The target was hydroxyisourate hydrolase from Bradyrhizobium, and the sequence used may cover just one domain of the protein.

Target sequence: MRTSRAARPRYGRWARPRRARTKRARPAPEARSSPPGPAAARALAERPCFRLPWPLAHRRNGKVAGGISIHAVDVASGRPAQGLRIEIWRIDPEQLRIAEGRLGANGVLDHPVAHGAGVTAGVYEVLFHLGEFFADSAGFLTVTPFRFRITDIDEHFHLPLKFTRWGYSLFRGA

The site considered here combined strands, including the stretch from target P160 to S169, with neighboring loops and parts of the arginine-rich N-terminal region. The binder was a 77-residue minibinder with three helices.

Starting binder sequence: MFDIFELLRDAYDYFLEQDDDFDWEDFQRFVRYARREIERRVDPRDRPREEKALELFLLRIAFFLDVRDFLRRRRRR

The two are predicted to dock like this:
Amino acid sequence: MRTSRAARPRYGRWARPRRARTKRARPAPEARSSPPGPAAARALAERPCFRLPWPLAHRRNGKVAGGISIHAVDVASGRPAQGLRIEIWRIDPEQLRIAEGRLGANGVLDHPVAHGAGVTAGVYEVLFHLGEFFADSAGFLTVTPFRFRITDIDEHFHLPLKFTRWGYSLFRGA
Amino acid sequence: MFDIFELLRDAYDYFLEQDDDFDWEDFQRFVRYARREIERRVDPRDRPREEKALELFLLRIAFFLDVRDFLRRRRRR
């Protein structure tokens, strides 16, 4: 019996000319293989970041803990946002910065806050310093806030940011 | 003649019709292809606009794929 997915070739319009292609894309000429040399940094960034959806970036000893975790990808480059500065503030009941840091090579904030350190009930605001990340003081995006409430500190709050110079997508991922 | 919207529409249909989990290599291959087509075929004065459209499209696809991943995985046990 066939698989329910009919194992069809990945037939899409831009994929059909072998130039976009297939199982084991042979080095397609339309790519011109122009991607400059292997860009070791690119290889490191491309796979782990996007393939590390929220839970794989922060393994917990088989048990979900509270906390706030952040993962960000610059989708225009296809790379994790290594070096993006993040601040996490609790702004109600009082204003306190509970975390600050820069995203690592996998686009994840490596900080105890991801495991619950400093997290209590309240209203939070996370600041993404996108203007700094792009090094463009005249750029459209500057600092992007995301405000949310935590009531149950035993829940985990994952924030998967995807962004370009012109906009972003963010929601509670888990 | 190059039409960025036609390219983006075709890619949208392709990614939405995938039977399998998202193939990140397909996504990156599309990005490289699209940027090359813009560089080769779009008047330099219009390239920033076409690049912006591509980037906005990529944002939407990435969001869709995040939602699919969320729906396919059990996050609570």

All structures and effects below came from a model's predictions of the interface, and none was measured. Each variant was built on the best design so far, called the reference, and compared with it. The starting design was the first reference, and the model could not place it on the target with confidence.

## Variant 1: R72Y

R72Y replaced a positive side chain in binder helix 3 with an aromatic one. With no reliable pose, R72 had no assignable contacts. Binding to the target held about steady, per the model. The variant also lacked a reliable pose, and the starting design remained the reference.

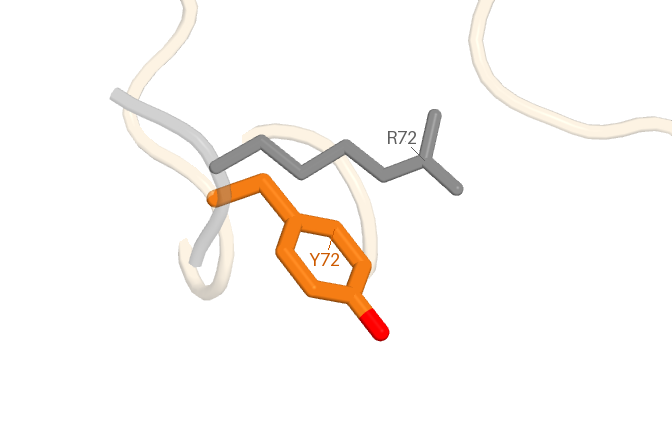
R72Y, with no target residue near enough to draw; close-ups show the old side chain in gray, the new one in orange and target residues in blue. Dashes in these pictures mark polar contacts in a single prediction; the text follows the consensus of the predictions, so the two can differ.

## Variant 2: Y14A/E55K/F70Y

Y14A/E55K/F70Y removed a ring from binder helix 1, and reversed a charge and added a hydroxyl in helix 3. The partners of the old residues were unknown. Binding-wise, this variant was predicted to be impaired. Its placement stayed uncertain, and the loss could not be traced to any one mutation. All three were dropped.

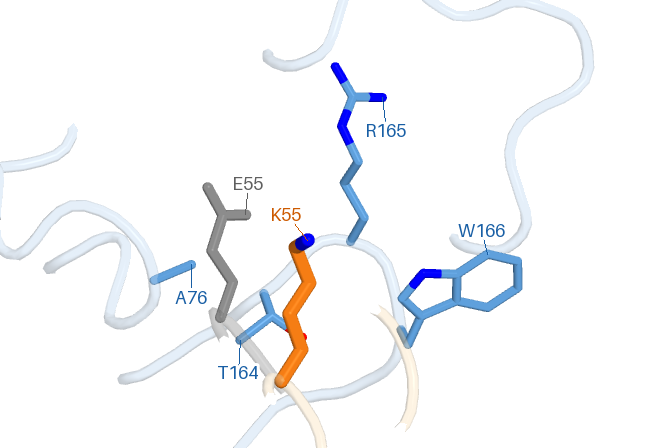
E55K with target A76, T164, R165 and W166.

## Variant 3: F22W

F22W enlarged an aromatic residue in a binder loop, again at a position without established contacts. What it did in the model was leave binding much as it was. The larger ring brought no dependable pose and was not kept.

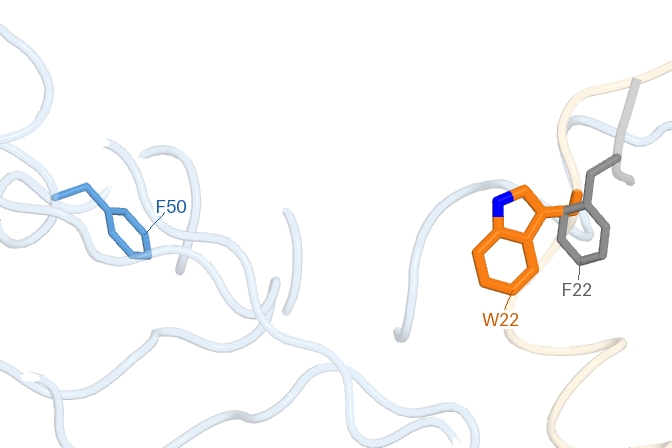
F22W with target F50.

## Variant 4: E6D

E6D shortened an acidic side chain in binder helix 1, whose surroundings on the target were still undefined. The variant was expected to keep roughly the affinity of the reference. The charge was the same and the pose was still unresolved, so the reference stood.

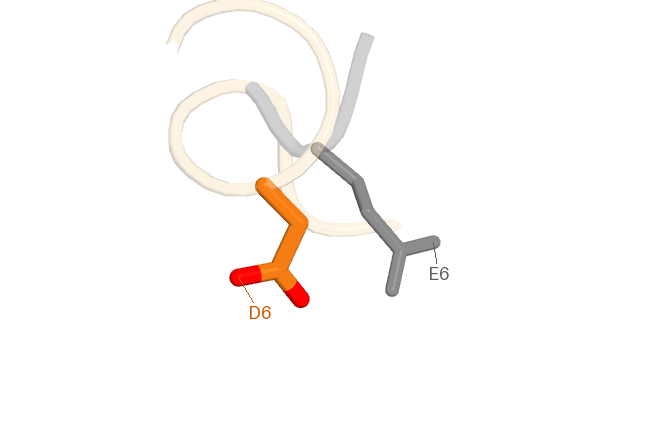
E6D, with no target residue near enough to draw.

## Variant 5: Q28R

Q28R put a long, positive side chain into binder helix 2, in place of a glutamine with no assignable partners. The binder with Q28R was predicted to bind the target more avidly than the reference.

A confident pose now appeared. Binder R28 lay against target G78 and formed a hydrogen bond to its backbone, despite the like charge of target R79 close by. Glycine leaves its backbone accessible, and arginine's reach and hydrogen-bond donors may have anchored the helix there. This variant became the reference.

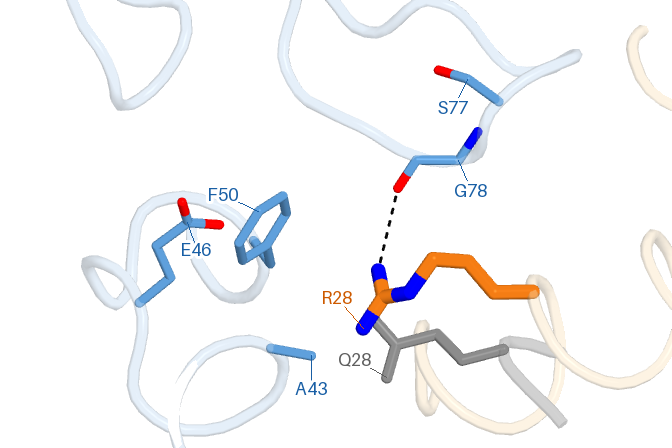
Q28R with target A43, E46, F50, S77 and G78.

## Variant 6: E6D

E6D was applied to the new reference, in which binder E6 made no lasting contact with the target. The modelled interface was about as stable as before. D6 also stayed clear of the target, although the pose shifted and binder Y33 came to rest on target R13. A conservative change outside the interface probably had little to act on, and it was not kept.

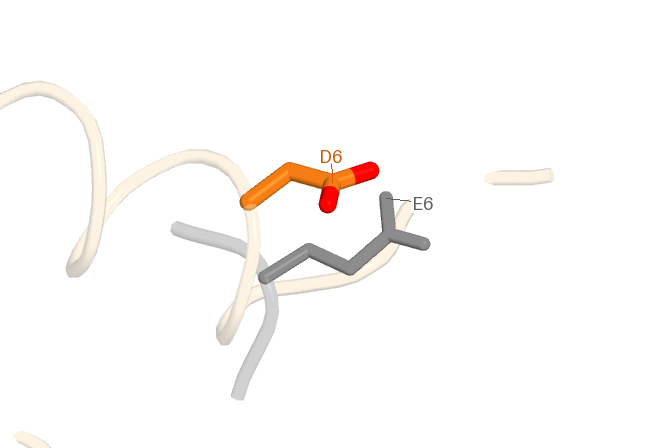
E6D in the Q28R background, with no target residue near enough to draw.

## Variant 7: F70M

F70M exchanged a rigid ring in binder helix 3 for a flexible hydrophobic chain. F70 had packed against target G173 and A174, at the C-terminus. Binding to the target rose, per the model.

M70 touched only A174, the pose moved, and binder W24 lost contact with target K162. These losses did not explain the gain. Methionine may simply have adapted more easily to the end of the target chain. F70M was carried forward.

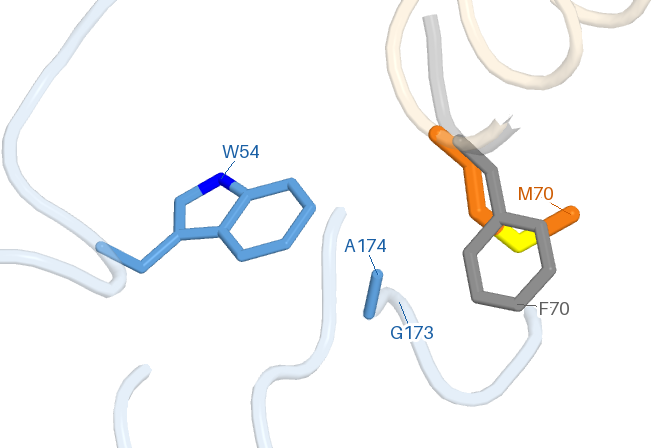
F70M with target W54, G173 and A174.

## Variant 8: K52Y

K52Y replaced a lysine in binder helix 3 that lay against target W166. Predicted binding was severely impaired, and the model could no longer place the binder reliably.

There were therefore no new contacts to interpret. Lysine can lay its aliphatic stem along a tryptophan ring while its charged tip stays in water, and a stiffer, wider tyrosine may not have fitted the same space. K52 was retained.

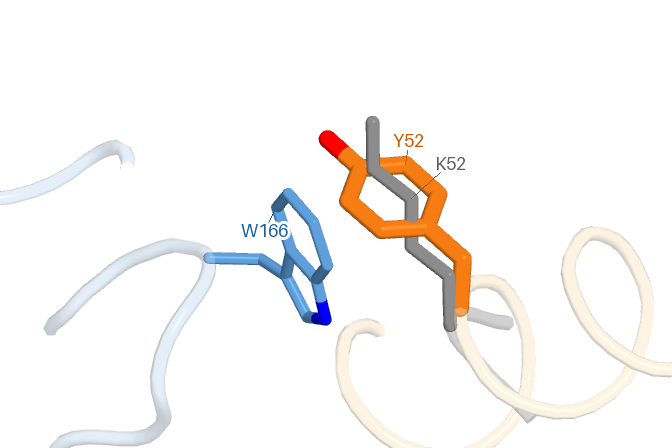
K52Y with target W166, the variant laid onto the earlier design's pose.

## Variant 9: F63L

F63L made a hydrophobic residue in binder helix 3 smaller and non-aromatic. F63 had packed against target F171. Its effect in the model was to reduce binding.

L63 still reached F171. In the shifted pose, binder E17 gained a hydrogen bond to target Y11 and binder W24 regained target K162, yet these did not compensate. A flat ring probably matched F171 better than a branched chain did. The mutation was discarded.

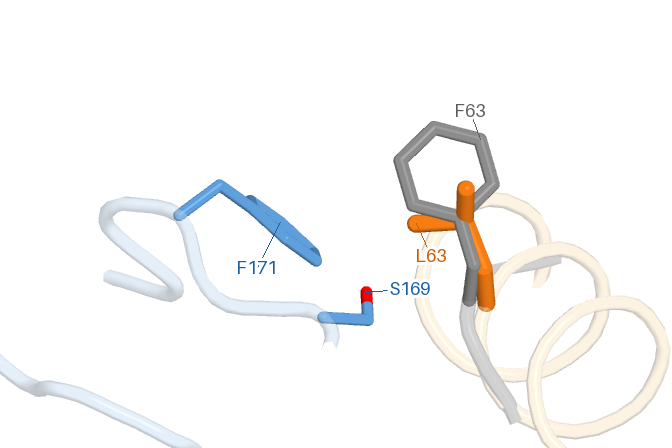
F63L with target S169 and F171.

## Variant 10: A62V

A62V added two methyl groups to a small residue in binder helix 3 that touched target K162. The variant was predicted to gain affinity for the target.

V62 kept K162 and also reached target F50 and V75. Elsewhere, binder L58 lost target V75 and binder M70 lost target A174. Valine likely filled a hydrophobic space that alanine had left partly empty, enough to outweigh those losses. A62V joined the reference.

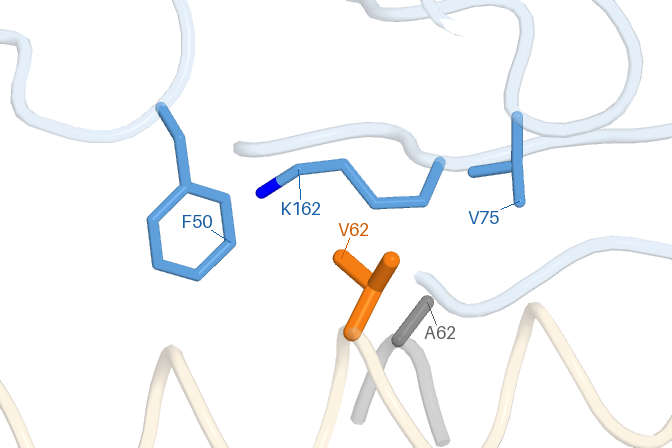
A62V with target F50, V75 and K162.

## Variant 11: L56Q

L56Q made a position in binder helix 3 polar. L56 had only grazed target T164 and W166. The binder with L56Q was expected to bind less avidly than the reference.

Q56 packed against W166, but binder R35 lost its hydrogen bond to the backbone of target A76. Closer contact at the mutated position was thus no guarantee of a better design. The lost bond, or the cost of partly burying an amide, may have been responsible. L56 stayed.

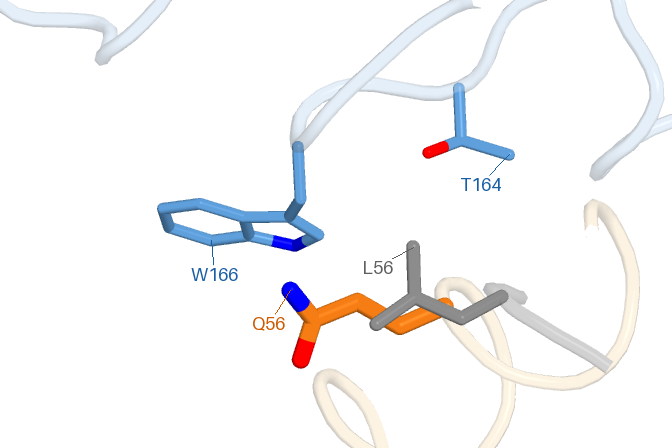
L56Q with target T164 and W166.

## Variant 12: F30Y

F30Y added a hydroxyl to a ring in binder helix 2 that rested on target W14. The modelled interface after this mutation was plausibly more stable.

Y30 kept the contact with W14. As the pose shifted, binder R29 moved away from the like charge of target R16, and binder L65 lost target F50. No hydrogen bond from the hydroxyl to the target appeared, so the cause was uncertain. Preserved aromatic packing with slightly less repulsion was one possibility. This variant became the reference.

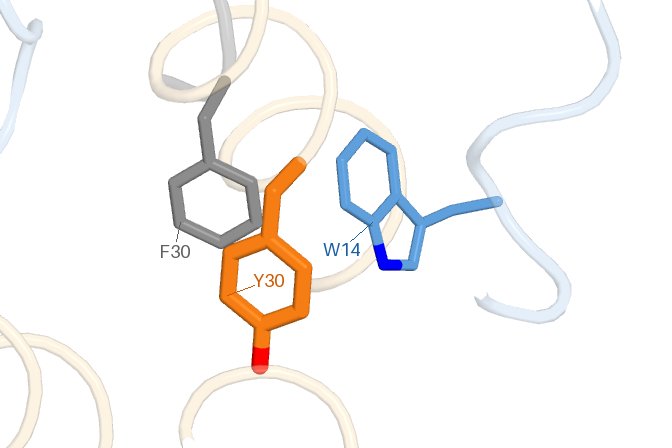
F30Y with target W14.

## Variant 13: W24H

W24H put a smaller, more polar ring into binder helix 2, where W24 had covered target V73 and G78. Binding to the target dropped sharply, per the model, and no trustworthy pose remained. The broad indole probably supplied a hydrophobic surface over these small residues that histidine could not match. W24 was retained.

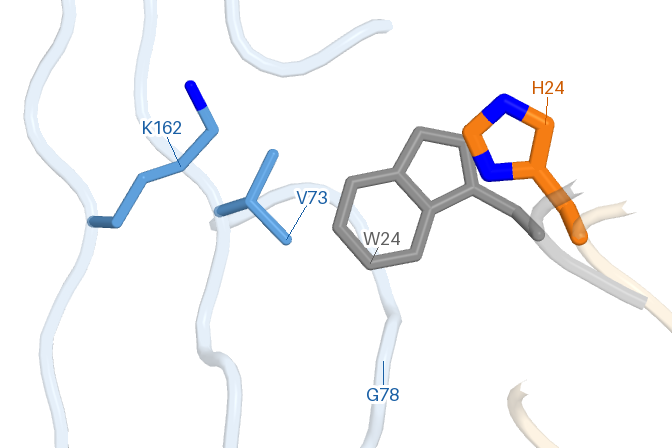
W24H with target V73, G78 and K162, the variant laid onto the earlier design's pose.

## Variant 14: R28E/E55D/F63M

R28E/E55D/F63M changed three binder residues at the interface. R28 had hydrogen-bonded to the backbone of target G78 and packed against G78 and R79, E55 had touched target A76 and T164, and F63 had rested on target F171. Binding-wise, the variant was computed to be impaired.

E28 kept the packing and formed a salt bridge with R79, but lacked the backbone hydrogen bond. D55 kept the partners of E55, while M63 left F171 and only brushed target S169. The pose shifted, separating binder W24 from target G78, binder L56 from target W166 and binder L59 from target F163. No single mutation could be blamed, and none was kept.

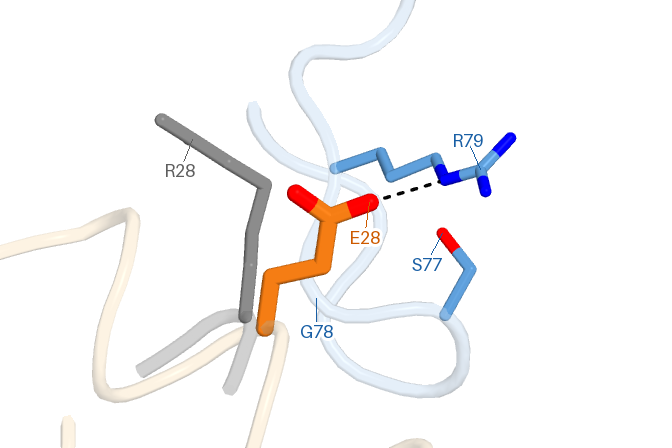
R28E, one of the three mutations, with target S77, G78 and R79.

## Variant 15: Y30G

Y30G removed the binder side chain that rested on target W14. What it did to predicted binding was reduce it greatly.

G30 hardly reached W14. In the altered pose, binder R29 and Y33 also lost W14, and binder M70 lost target F171. New contacts from binder A11, R28 and Y33 to target W14, S77 and G12, respectively, did not make up for this. Both phenylalanine and tyrosine had offered a ring here, which likely helped hold W14 among its binder neighbors. Glycine may also have weakened the helix. Y30 stayed.

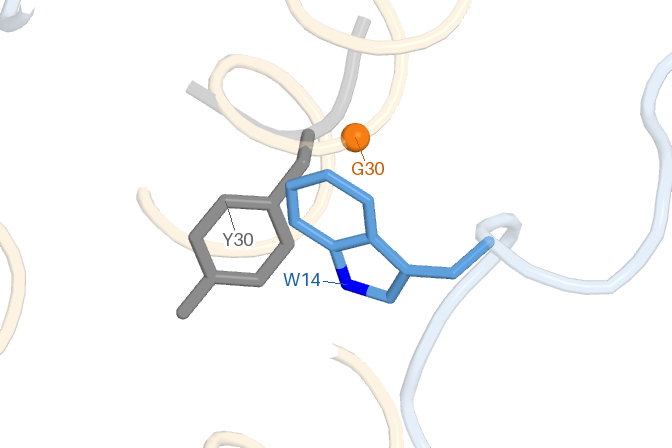
Y30G with target W14.

## Variant 16: R28E

R28E was made alone, reversing the charge of the binder residue that hydrogen-bonded to target G78 and packed beside target R79. The variant was predicted to lose much of its affinity for the target.

E28 formed a salt bridge with R79 but lost G78 entirely. The pose shifted: binder E25 paired with target R16, binder R29 approached that same positive residue, binder L59 gained target T164, and binder M70 lost target F171.

Glutamate's side chain cannot donate a hydrogen bond as arginine's does, and the backbone bond apparently mattered more than complementary charge. The drop exceeded that of variant 14, so the other mutations there may have softened it. R28 was retained.

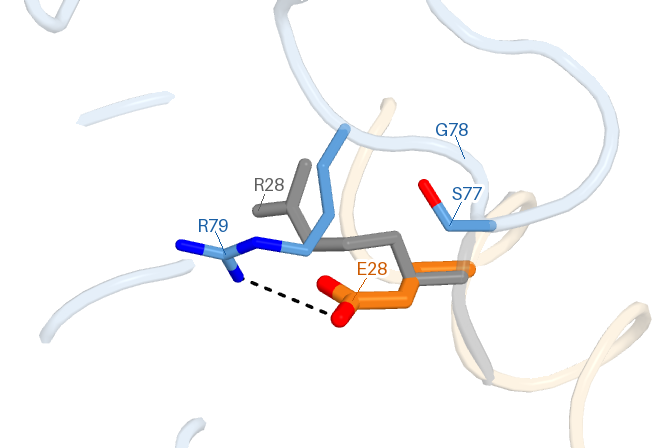
R28E with target S77, G78 and R79, the old binder laid onto the new pose.

## Variant 17: R29D

R29D reversed the neighboring charge in binder helix 2. R29 had packed on target W14 and sat near the positive target residues R18 and R24. The binder with R29D was expected to bind about as avidly as the reference.

The pose moved, and D29 only skimmed W14 and formed no salt bridge. Relief from repulsion may have been cancelled by the loss of packing. The reference was unchanged.

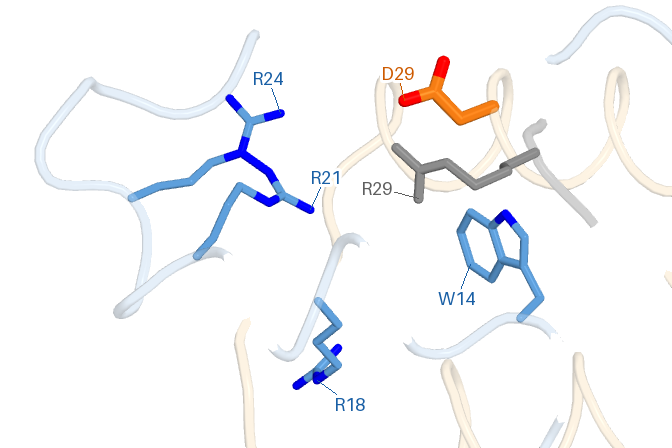
R29D with target W14, R18, R21 and R24.

## Variant 18: D13E/F27Y/R72Y

D13E/F27Y/R72Y changed one residue in each binder helix. D13 and R72 had no persistent target contacts, while F27 packed against target V75 and G78. The modelled interface after these mutations was plausibly more stable.

Y27 kept that packing and added a hydrogen bond to the backbone of V75. E13 and Y72 stayed off the target. With a shift in pose, binder L56 lost target W166 and binder L59 lost target F163. The new hydrogen bond was a reasonable explanation, but F27Y was never tested alone and could not be given the credit. All three mutations were carried forward.

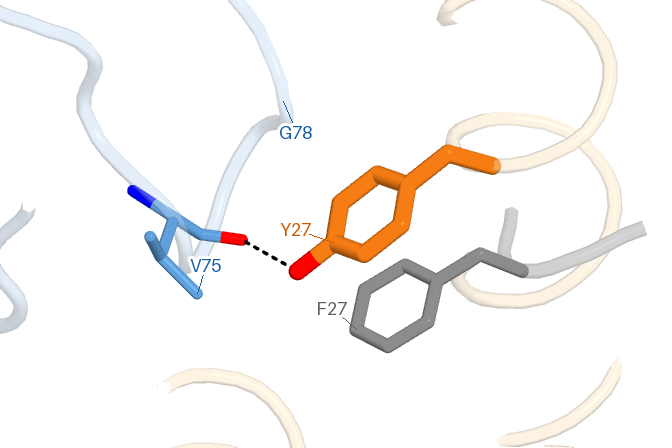
F27Y with target V75 and G78.

## Best design overall

Variant 18 was the best design, carrying D13E/F27Y/Q28R/F30Y/A62V/F70M/R72Y relative to the start. Its predicted binding was far better than that of the starting design, and its modelled interface was confident.

Final binder sequence: MFDIFELLRDAYEYFLEQDDDFDWEDYRRYVRYARREIERRVDPRDRPREEKALELFLLRIVFFLDVRDMLYRRRRR

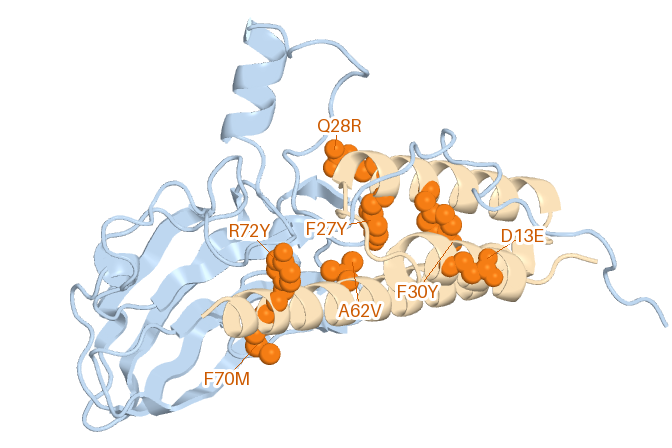
The final complex, with the target in pale blue, the binder in pale orange and the side chains that differ from the start as orange spheres.

## What the predictions favored

On binder helix 2, the predictions favored broad rings and hydrogen bonds to the target backbone. Position 24 did best with tryptophan, finally set against target F50, V73 and G78, and position 28 with arginine bonded to target G78. Binder Y27 and R35 bonded to the backbone of target V75 and A76, though neither was tested in isolation. Position 30 called for an aromatic residue, preferably tyrosine, on target W14, which binder Y14, F15, R29 and Y33 also surrounded.

On helix 3, the predictions favored closely fitted packing: lysine at 52 against target W166, leucine at 56, valine at 62 against target V75 and K162, phenylalanine at 63 against target F171, and methionine at 70 near target A174. Binder L59 packed across the target strands. Salt bridges from binder D26 to target R21 and from binder D66 to target K162 were present but untested.

The changes to avoid were smaller side chains at binder positions 24, 30 and 63, tyrosine at 52 and glutamine at 56. Although the target was rich in arginine, adding acid was no shortcut: aspartate at 29 brought no predicted gain, and glutamate at 28 gained a salt bridge but lost the backbone hydrogen bond and predicted affinity.